# Mutating an antibody Fv against a bacterial DUF739 protein

The target, a bacterial DUF739 family protein or possibly one domain of it: MCEKIIFDYSKLKGKIIEKFKTQGNFAAANQLSDRSMSLKLNNGIGLSQEEILKWCKLLDIEISDIPVYFFIQKVSKTKLSREDT

The starting antibody Fv: VH: EVQLQESGPSLVKPSQTLSLTCSVTGDSITDNSWSWIRKFPGNKLEYMGYISYGGNTYYHPSLKSRISITRDTSKNQYYLQLNSVTTEDTATYYCARILRGYWGQGTSVTVSS VL: DIVLTQSPATLSVTPGDSVSLSCRASQSVSIGLHWYQQKSHESPRLLIKYIDTLQSGIPSRFSGSGSGTDFTLSINSVETEDFGMYFCQQGWNLPYTFGGGTKLEIK

Structure prediction before any mutation:
Amino acid sequence: MCEKIIFDYSKLKGKIIEKFKTQGNFAAANQLSDRSMSLKLNNGIGLSQEEILKWCKLLDIEISDIPVYFFIQKVSKTKLSREDT
Amino acid sequence: EVQLQESGPSLVKPSQTLSLTCSVTGDSITDNSWSWIRKFPGNKLEYMGYISYGGNTYYHPSLKSRISITRDTSKNQYYLQLNSVTTEDTATYYCARILRGYWGQGTSVTVSS
Amino acid sequence: DIVLTQSPATLSVTPGDSVSLSCRASQSVSIGLHWYQQKSHESPRLLIKYIDTLQSGIPSRFSGSGSGTDFTLSINSVETEDFGMYFCQQGWNLPYTFGGGTKLEIK
Repeated sequence: MCEKIIFDYSKLKGKIIEKFKTQGNFAAANQLSDRSMSLKLNNGIGLSQEEILKWCKLLDIEISDIPVYFFIQKVSKTKLSREDT
Repeated sequence: EVQLQESGPSLVKPSQTLSLTCSVTGDSITDNSWSWIRKFPGNKLEYMGYISYGGNTYYHPSLKSRISITRDTSKNQYYLQLNSVTTEDTATYYCARILRGYWGQGTSVTVSS
Repeated sequence: DIVLTQSPATLSVTPGDSVSLSCRASQSVSIGLHWYQQKSHESPRLLIKYIDTLQSGIPSRFSGSGSGTDFTLSINSVETEDFGMYFCQQGWNLPYTFGGGTKLEIK
């Protein structure tokens, strides 16, 4: 079953705030609207390979850390809650 | 503002274990990759490995059977352990945050009988 | 392992000259090419990361360029403080590797 993968961007969002203070400032640095940036960070639209590399340059993310910032999958809340109860 | 400092023995006998400490101030080692690099006589630099977010490690394949990189986040230190050393392990050892350009001063280690 | 070949091994110049140092990779390293300076008895100093991003505190006479497998560090009007060793380093494929270096020395 090929379902859409949803990524957890919490660590990436933290790095954006650390370096640029707001998502809006980071959006401007990428010539993106606030809406486009929000869609990307909330899994509404994907990131291209070129965007990932550009963002690593802007955010001082090493290539070896790409999996940590860009490819952590969200864990199902419903499955975890049922097992814990 | 960020400083890294290597410490450990300057002389180690063959077949013994080389153990080095990197003490970091001004930044937390819990995030990003923190590396060990060595410079051999003759100015050859070798990337040895890293420890990164979540304690994940990478080791150079030629060292994989004898290297260990660990950390103590409460002391903000990370460590290099290199087992079964030979004279070919004689080098200056650096700890580094390479993407940010932070390097320790380096520590010279000689492996000799 | 990706081999980085630096040329020339030594550059002898007079202060005020402009120079270019070459780094060639055995296969593509994408954007993951960085440049360091190392003077005698000092640790490496990062000059340029990701081909062309000049680090804070590095004089603007330094610049980087290139793509794919061929990369260049340029120094416009060399100053006496610039003499020393220069290394390229690829941070694209593990294990990361360094070039053999170019020594920039006074003529």

The site is mostly helical. It includes the target's Lys11, Lys15, Glu18 and Lys19, a stretch with Leu53, Cys56 and Lys57, a loop from Asp60 to Glu62, and a helix carrying Ile63, Ser64, Asp65, Val68 and Tyr69. Numbering is sequential along each chain, without antibody conventions.

Nothing here is measured; all structures and effects on binding are computed predictions. Each mutant is made from the best design so far and compared with it. The starting Fv has no reliable placement on the target.

## 1. Heavy-chain Asp31

We change heavy-chain aspartate 31 to serine in CDR-H1, with no starting contacts to consult. This mutant is predicted to underperform the starting design. It also lacks a reliable placement, so the structure offers no explanation.

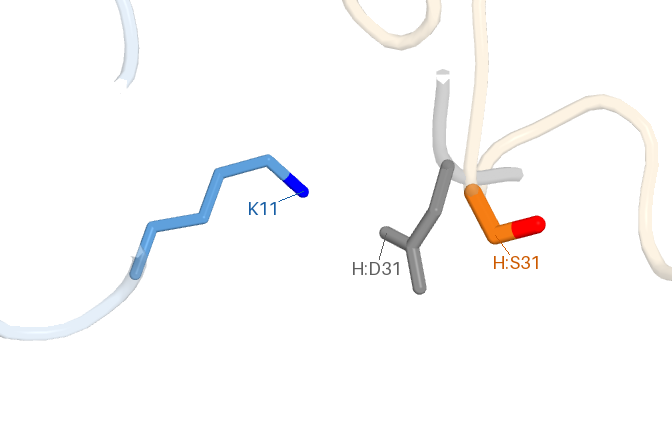
Heavy-chain aspartate 31 to serine with target Lys11; in the close-ups, old side chains are gray, new ones orange and target residues blue. Dashes in these pictures mark polar contacts in a single prediction; a bond that most other predictions lack is treated as absent in the text.

## 2. Heavy-chain Arg97 and light-chain Ile31

Next come heavy-chain arginine 97 to lysine in CDR-H3 and light-chain isoleucine 31 to arginine in CDR-L1. Following these mutations, the Fv is expected to bind less tightly. Its position remains uncertain, and we cannot separate the two effects.

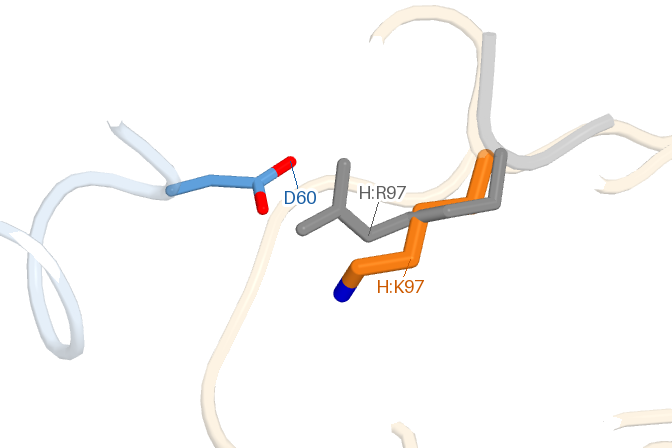
Heavy-chain arginine 97 to lysine with target Asp60, the old binder superimposed on the new pose.

## 3. Heavy-chain Leu99

We change heavy-chain leucine 99 to proline in CDR-H3. The mutant shows poorer predicted binding, again without a settled orientation. Proline may constrain the loop unfavorably, but no contacts confirm this. We still keep the starting design.

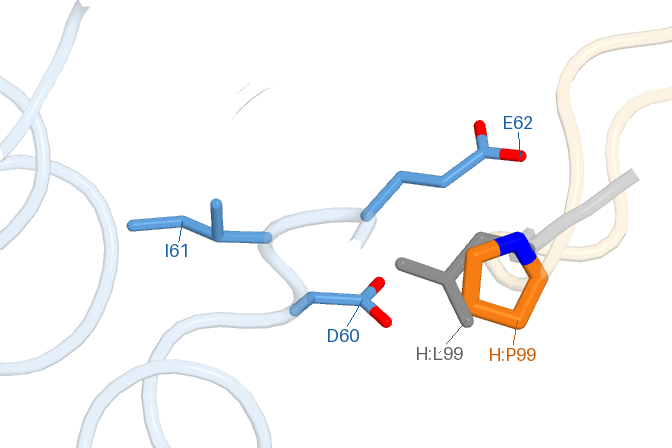
Heavy-chain leucine 99 to proline with target Asp60, Ile61 and Glu62.

## 4. Heavy-chain Asn32

After heavy-chain asparagine 32 to aspartate, in CDR-H1, the computed affinity is higher, and this becomes the best design so far. A credible complex appears, with Asp32 forming a salt bridge to target Lys15 and a hydrogen bond to Tyr69. The new charge pair probably anchors the loop, outweighing repulsion from the target's nearby Asp65.

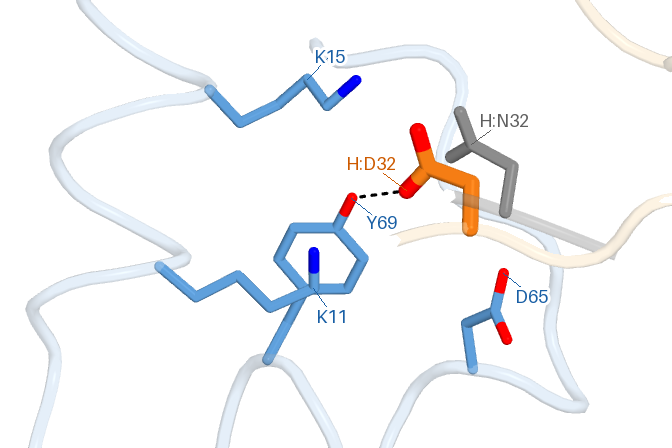
Heavy-chain asparagine 32 to aspartate with target Lys11, Lys15, Asp65 and Tyr69.

## 5. Heavy-chain Tyr53

We change heavy-chain tyrosine 53 to alanine, removing a CDR-H2 ring that rests against target Lys11 and Val68. The mutant shows greatly reduced predicted binding and is discarded. Its placement becomes uncertain, suggesting that this version of the Fv depends on the ring's packing.

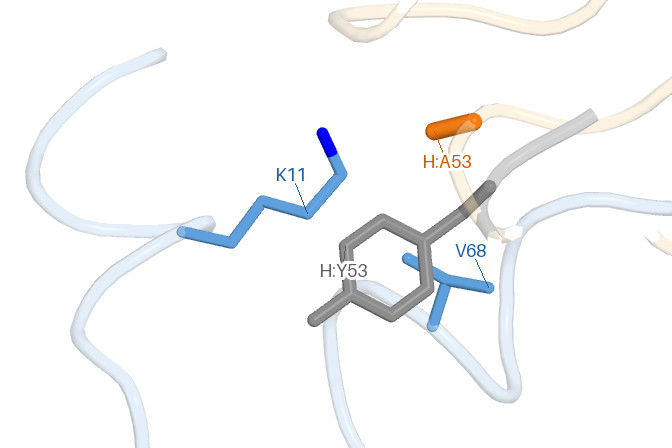
Heavy-chain tyrosine 53 to alanine with target Lys11 and Val68, superimposed on the earlier pose.

## 6. Heavy-chain Leu99 and light-chain Tyr96

We pair heavy-chain leucine 99 to tyrosine with light-chain tyrosine 96 to asparagine. Leu99 lies against target Asp60 and Glu62, while Tyr96, in CDR-L3, hydrogen-bonds to the backbone and side chain of target Ser64.

The pair seems to diminish modelled affinity sharply and is dropped. No dependable complex remains. Crowding at position 99 or lost reach at position 96 could be responsible.

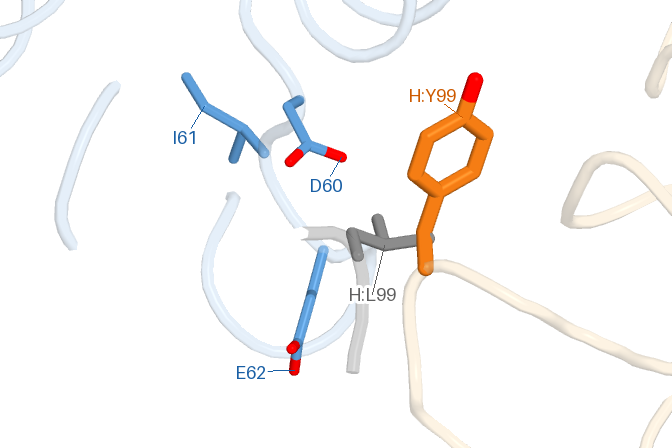
Heavy-chain leucine 99 to tyrosine with target Asp60, Ile61 and Glu62.

## 7. Light-chain Ile31 and Tyr50

The light-chain mutations are isoleucine 31 to leucine and tyrosine 50 to aspartate. Ile31 touches target Leu53. Tyr50, in CDR-L2, covers target Cys56, Lys57 and Ile63 and hydrogen-bonds to the Ile61 backbone.

This mutant is predicted to fall far short of the best design so far, and it has no clear orientation. Replacing a well-packed ring with a small charged group is the likelier cause, though neither mutation is tested alone.

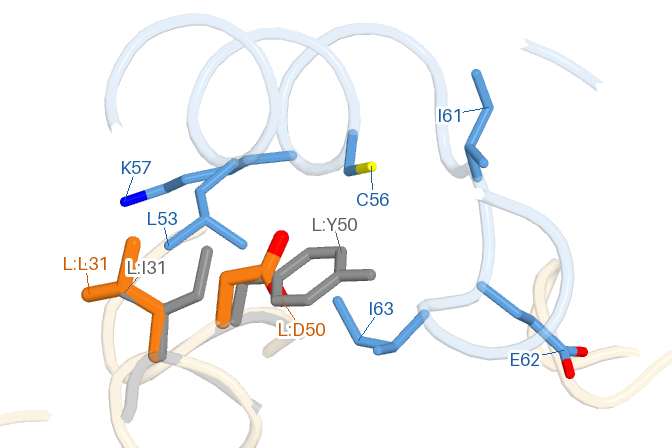
Light-chain tyrosine 50 to aspartate and isoleucine 31 to leucine with target Leu53, Cys56, Lys57 and Ile63, superimposed on the earlier pose.

## 8. Heavy-chain Tyr53 and light-chain Gly32

Heavy-chain tyrosine 53 to alanine returns, now with light-chain glycine 32 to alanine. Tyr53 contacts target Lys11 and Val68, whereas Gly32, in CDR-L1, has no consistent partner.

Following both mutations, the Fv is expected to bind more tightly, and we keep them. Ala53 only grazes target Lys11, and Ala32 grazes Ile63. Heavy-chain Ser52 loses a hydrogen bond to target Asp65, and heavy-chain Arg97 a salt bridge to Glu62.

These contacts do not explain the gain. Comparison with mutant 5 shows that Ala32 makes the difference when Ala53 is present, perhaps by stiffening its loop.

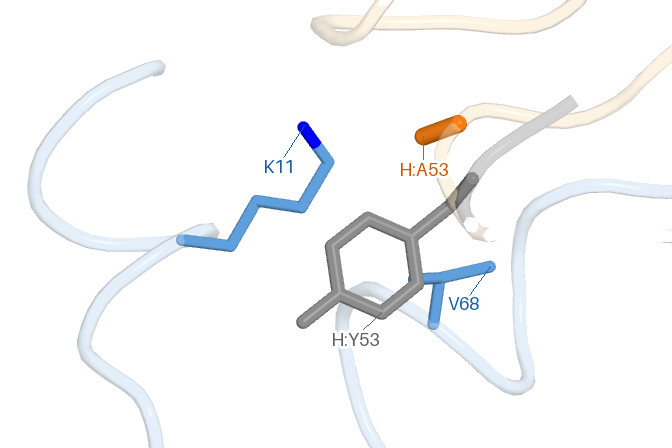
Heavy-chain tyrosine 53 to alanine with target Lys11 and Val68.

## 9. Heavy-chain Arg97

We change heavy-chain arginine 97 to alanine, removing a positive charge close to target Lys15. The mutant shows much poorer predicted binding and is set aside. Although repulsion should ease, the complex becomes uncertain. Arginine may support the shape of CDR-H3, which would also fit the lysine result in mutant 2.

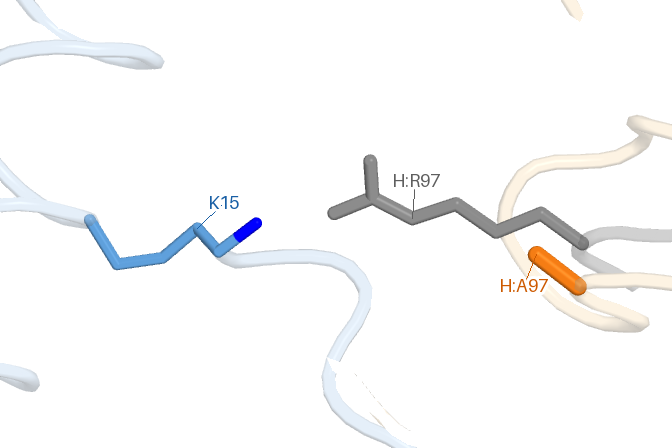
Heavy-chain arginine 97 to alanine with target Lys15.

## 10. Light-chain Gly91 and Trp92

In light-chain CDR-L3 we make glycine 91 to glutamate and tryptophan 92 to glutamine. Gly91 brushes target Ile63, and Trp92 sits against Leu53 and Ile63.

After these mutations, the computed affinity is far lower, so neither is kept. The Fv has no reliable placement, plausibly because both polar replacements suit this hydrophobic patch poorly.

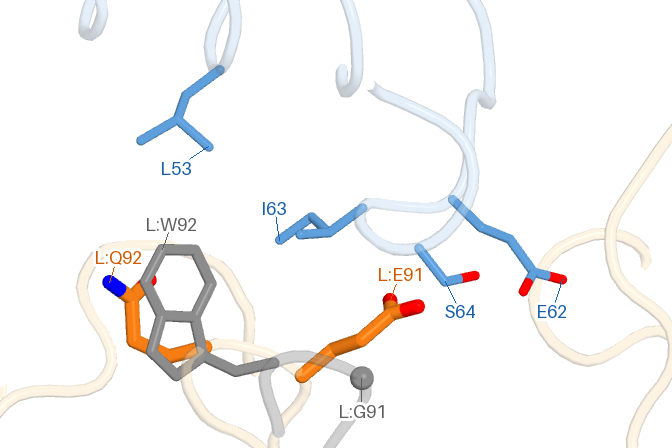
Light-chain glycine 91 to glutamate and tryptophan 92 to glutamine with target Leu53, Glu62, Ile63 and Ser64.

## 11. Heavy-chain Asp31 and light-chain Thr53

We combine heavy-chain aspartate 31 to lysine with light-chain threonine 53 to isoleucine. Asp31 has no persistent contact, and Thr53, in CDR-L2, just reaches target Lys57.

The mutant shows much weaker predicted binding and is rejected. Its orientation is unresolved. The sparse contacts explain little, though a new lysine might be repelled by the target's Lys11 and Lys15.

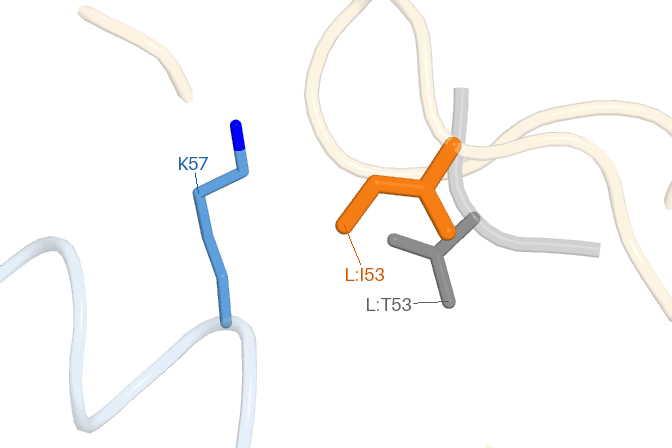
Light-chain threonine 53 to isoleucine with target Lys57.

## 12. Light-chain Gly91

Light-chain glycine 91 to tyrosine alters the residue that brushes target Ile63. This seems to diminish modelled affinity greatly, so glycine stays. No credible complex forms. Together with mutant 10, this suggests that position 91 has little room for a large side chain.

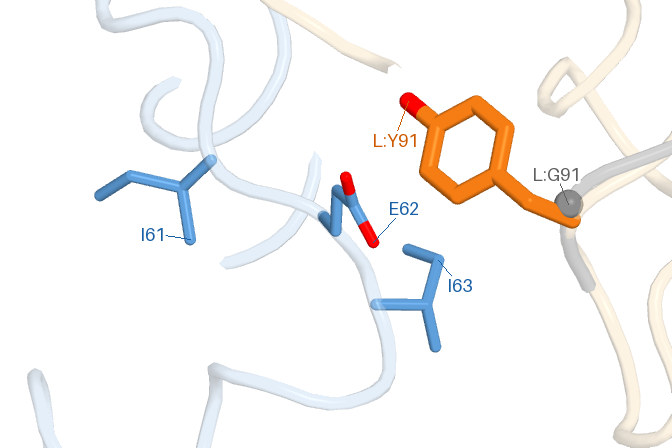
Light-chain glycine 91 to tyrosine with target Ile61, Glu62 and Ile63, superimposed on the earlier pose.

## 13. Heavy-chain Ser52 and light-chain Tyr96

We make heavy-chain serine 52 to asparagine and light-chain tyrosine 96 to glutamine. Ser52, in CDR-H2, now has no steady partner, while Tyr96 hydrogen-bonds to target Ser64.

This mutant is predicted to outperform the best design so far and replaces it. Asn52 lightly touches target Asp65 and Val68, Gln96 lightly touches Glu62 and Ser64, and light-chain Ile31 loses its packing against target Lys57. Such faint contacts leave the gain unexplained, but Tyr96's hydrogen bonds appear dispensable here.

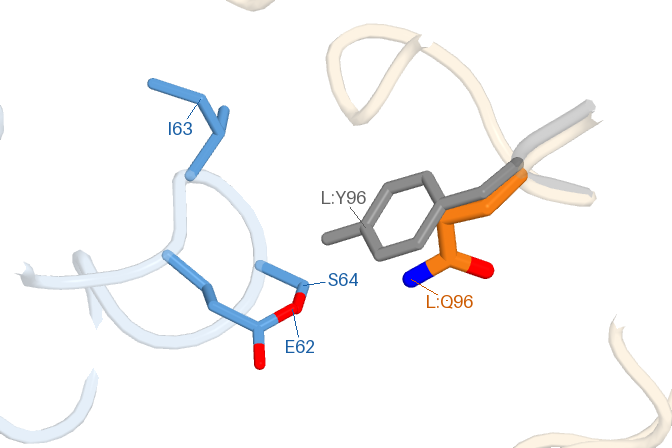
Light-chain tyrosine 96 to glutamine with target Glu62, Ile63 and Ser64.

## 14. Heavy-chain Asp31 and light-chain Ile31

The mutations are heavy-chain aspartate 31 to leucine and light-chain isoleucine 31 to glutamate. Asp31 now skims target Tyr69, and Ile31 rests on Leu53.

Following them, the Fv is expected to bind much less tightly, and we keep neither. The Leu31 backbone hydrogen-bonds to target Tyr69, and Glu31 forms a salt bridge with Lys57. However, heavy-chain Asp32 loses its bond to Tyr69 and approaches the target's like-charged Glu18. These shifts and the lost Leu53 packing may outweigh the new bonds.

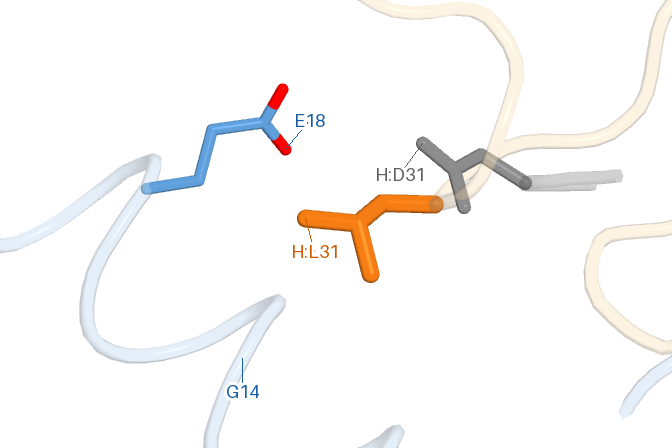
Heavy-chain aspartate 31 to leucine with target Gly14 and Glu18.

## 15. Heavy-chain Ser33 and Ile98

In the heavy chain we make serine 33 to asparagine and isoleucine 98 to lysine. Ser33, in CDR-H1, hydrogen-bonds to target Asp65 through both backbone and side chain. Ile98, in CDR-H3, has only marginal contact with target Glu62.

The mutant shows better predicted binding and is carried forward. Asn33 hydrogen-bonds to Asp65 and packs against it and Glu62, while Lys98 forms a salt bridge with Glu62. Heavy-chain Asn52 gains a hydrogen bond to Asp65, and Arg97 a salt bridge to target Glu18, although heavy-chain Asp32 loses a hydrogen bond to Tyr69. Amide donors and a positive charge probably complement this acidic surface, but the credit cannot be divided.

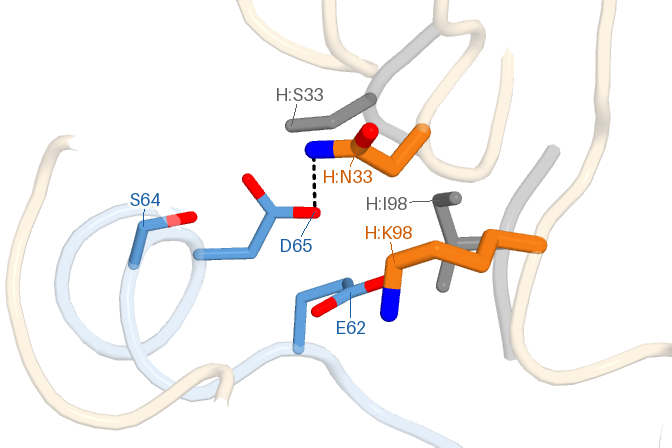
Heavy-chain serine 33 to asparagine and isoleucine 98 to lysine with target Glu62, Ser64 and Asp65.

## 16. Heavy-chain Tyr50 and light-chain Lys49

We pair heavy-chain tyrosine 50 to phenylalanine with light-chain lysine 49 to tyrosine. Tyr50, in CDR-H2, lies against target Ser64. Lys49, a framework residue, forms a salt bridge with target Asp60 while sitting near Lys19.

After these mutations, the computed affinity is lower, and they are dropped. Phe50 retains the Ser64 packing, and Tyr49 packs against and hydrogen-bonds to Asp60. Light-chain Gln96 loses a hydrogen bond to target Glu62. Trading the salt bridge for a neutral bond is a plausible cost.

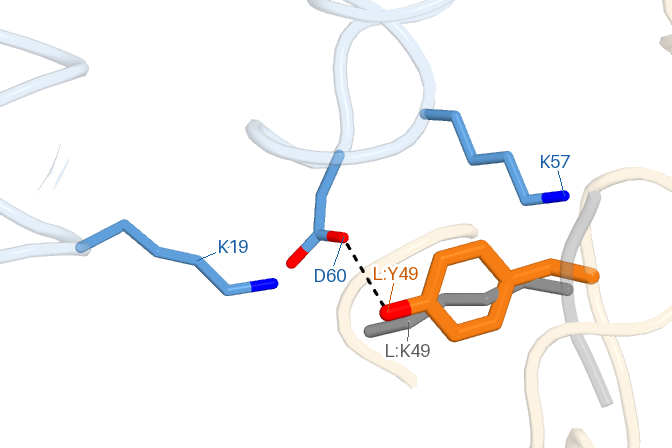
Light-chain lysine 49 to tyrosine with target Lys19, Lys57 and Asp60.

## 17. Heavy-chain Asp27 and Asn33

In heavy-chain CDR-H1 we make aspartate 27 to glutamate and asparagine 33 to glutamate. Asp27 sits near target Glu18, and Asn33 contacts Glu62 and hydrogen-bonds to Asp65.

The mutant shows greatly reduced predicted binding and is discarded. Glu27 remains near Glu18. Glu33 hydrogen-bonds to target Tyr69 but presses its negative charge against Asp65, and heavy-chain Asn52 loses its hold on Asp65 too. Replacing a donor with a repelling carboxylate is the likely problem.

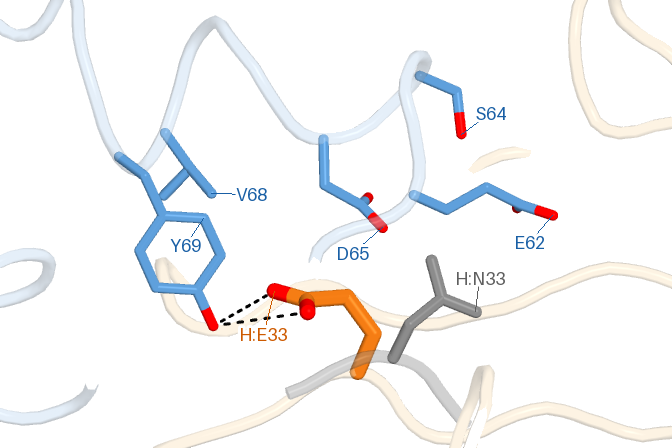
Heavy-chain asparagine 33 to glutamate with target Glu62, Ser64, Asp65, Val68 and Tyr69.

## 18. Heavy-chain Asn52 and Arg100

The heavy-chain mutations are asparagine 52 to leucine and arginine 100 to methionine. Asn52 hydrogen-bonds to target Asp65. Arg100, in CDR-H3, forms a salt bridge with target Glu18 and packs against Asp60, despite nearby Lys15 and Lys19.

The pair seems to diminish modelled affinity severely and is not kept. Leu52 rests on target Val68, Met100 scarcely reaches Lys19 and Asp60, and heavy-chain Asn33 lets go of Glu62 and Asp65. The nonpolar replacements probably cannot compensate for the lost polar bonds.

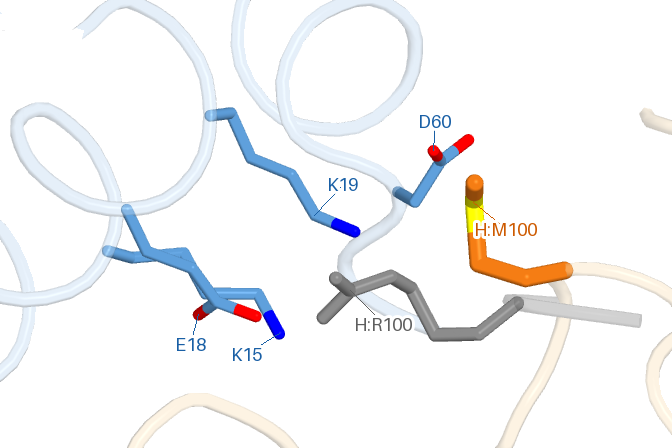
Heavy-chain arginine 100 to methionine with target Lys15, Glu18, Lys19 and Asp60.

## The resulting design

Mutant 15 is the best overall: VH: EVQLQESGPSLVKPSQTLSLTCSVTGDSITDDNWSWIRKFPGNKLEYMGYINAGGNTYYHPSLKSRISITRDTSKNQYYLQLNSVTTEDTATYYCARKLRGYWGQGTSVTVSS VL: DIVLTQSPATLSVTPGDSVSLSCRASQSVSIALHWYQQKSHESPRLLIKYIDTLQSGIPSRFSGSGSGTDFTLSINSVETEDFGMYFCQQGWNLPQTFGGGTKLEIK

It carries heavy-chain Asp32, Asn33, Asn52, Ala53 and Lys98, plus light-chain Ala32 and Gln96. Its predicted binding is far better than the start's, and its modelled interface is well defined.

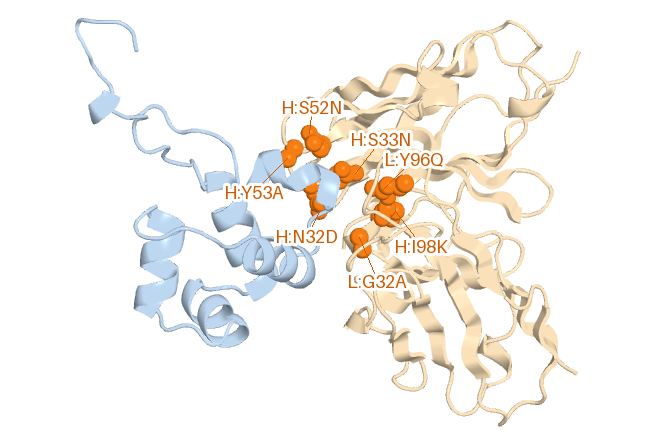
The final complex, with the target pale blue, the binder pale orange and side chains that differ from the start as orange spheres.

## What this target wants from a binder

The predictions favor charges matched to individual target residues. In the heavy chain, Asp32 pairs with target Lys15, Arg97 and Arg100 with Glu18, and Lys98 with Glu62. In the light chain, Lys49 pairs with target Asp60, and Asp52 with Lys57.

They also favor neutral amides along the acidic stretch: heavy-chain Asn33 and Asn52 at target Asp65, and light-chain Gln96 at Glu62. The patch around target Leu53, Cys56 and Ile63 suits hydrophobic and aromatic side chains, supplied by light-chain Ile31, Tyr50 and Trp92. Heavy-chain Leu99 packs against the target's loop.

The predictions disfavor bulk at light-chain 91, an acid at heavy-chain 33, charged or small polar replacements over the hydrophobic patch, and removing the heavy-chain arginines. Every mutant that replaces heavy-chain Asp31 also fares worse, for unclear reasons. Many of these preferences rest on paired mutations, and context matters: heavy-chain Ala53 is favored only in company with light-chain Ala32.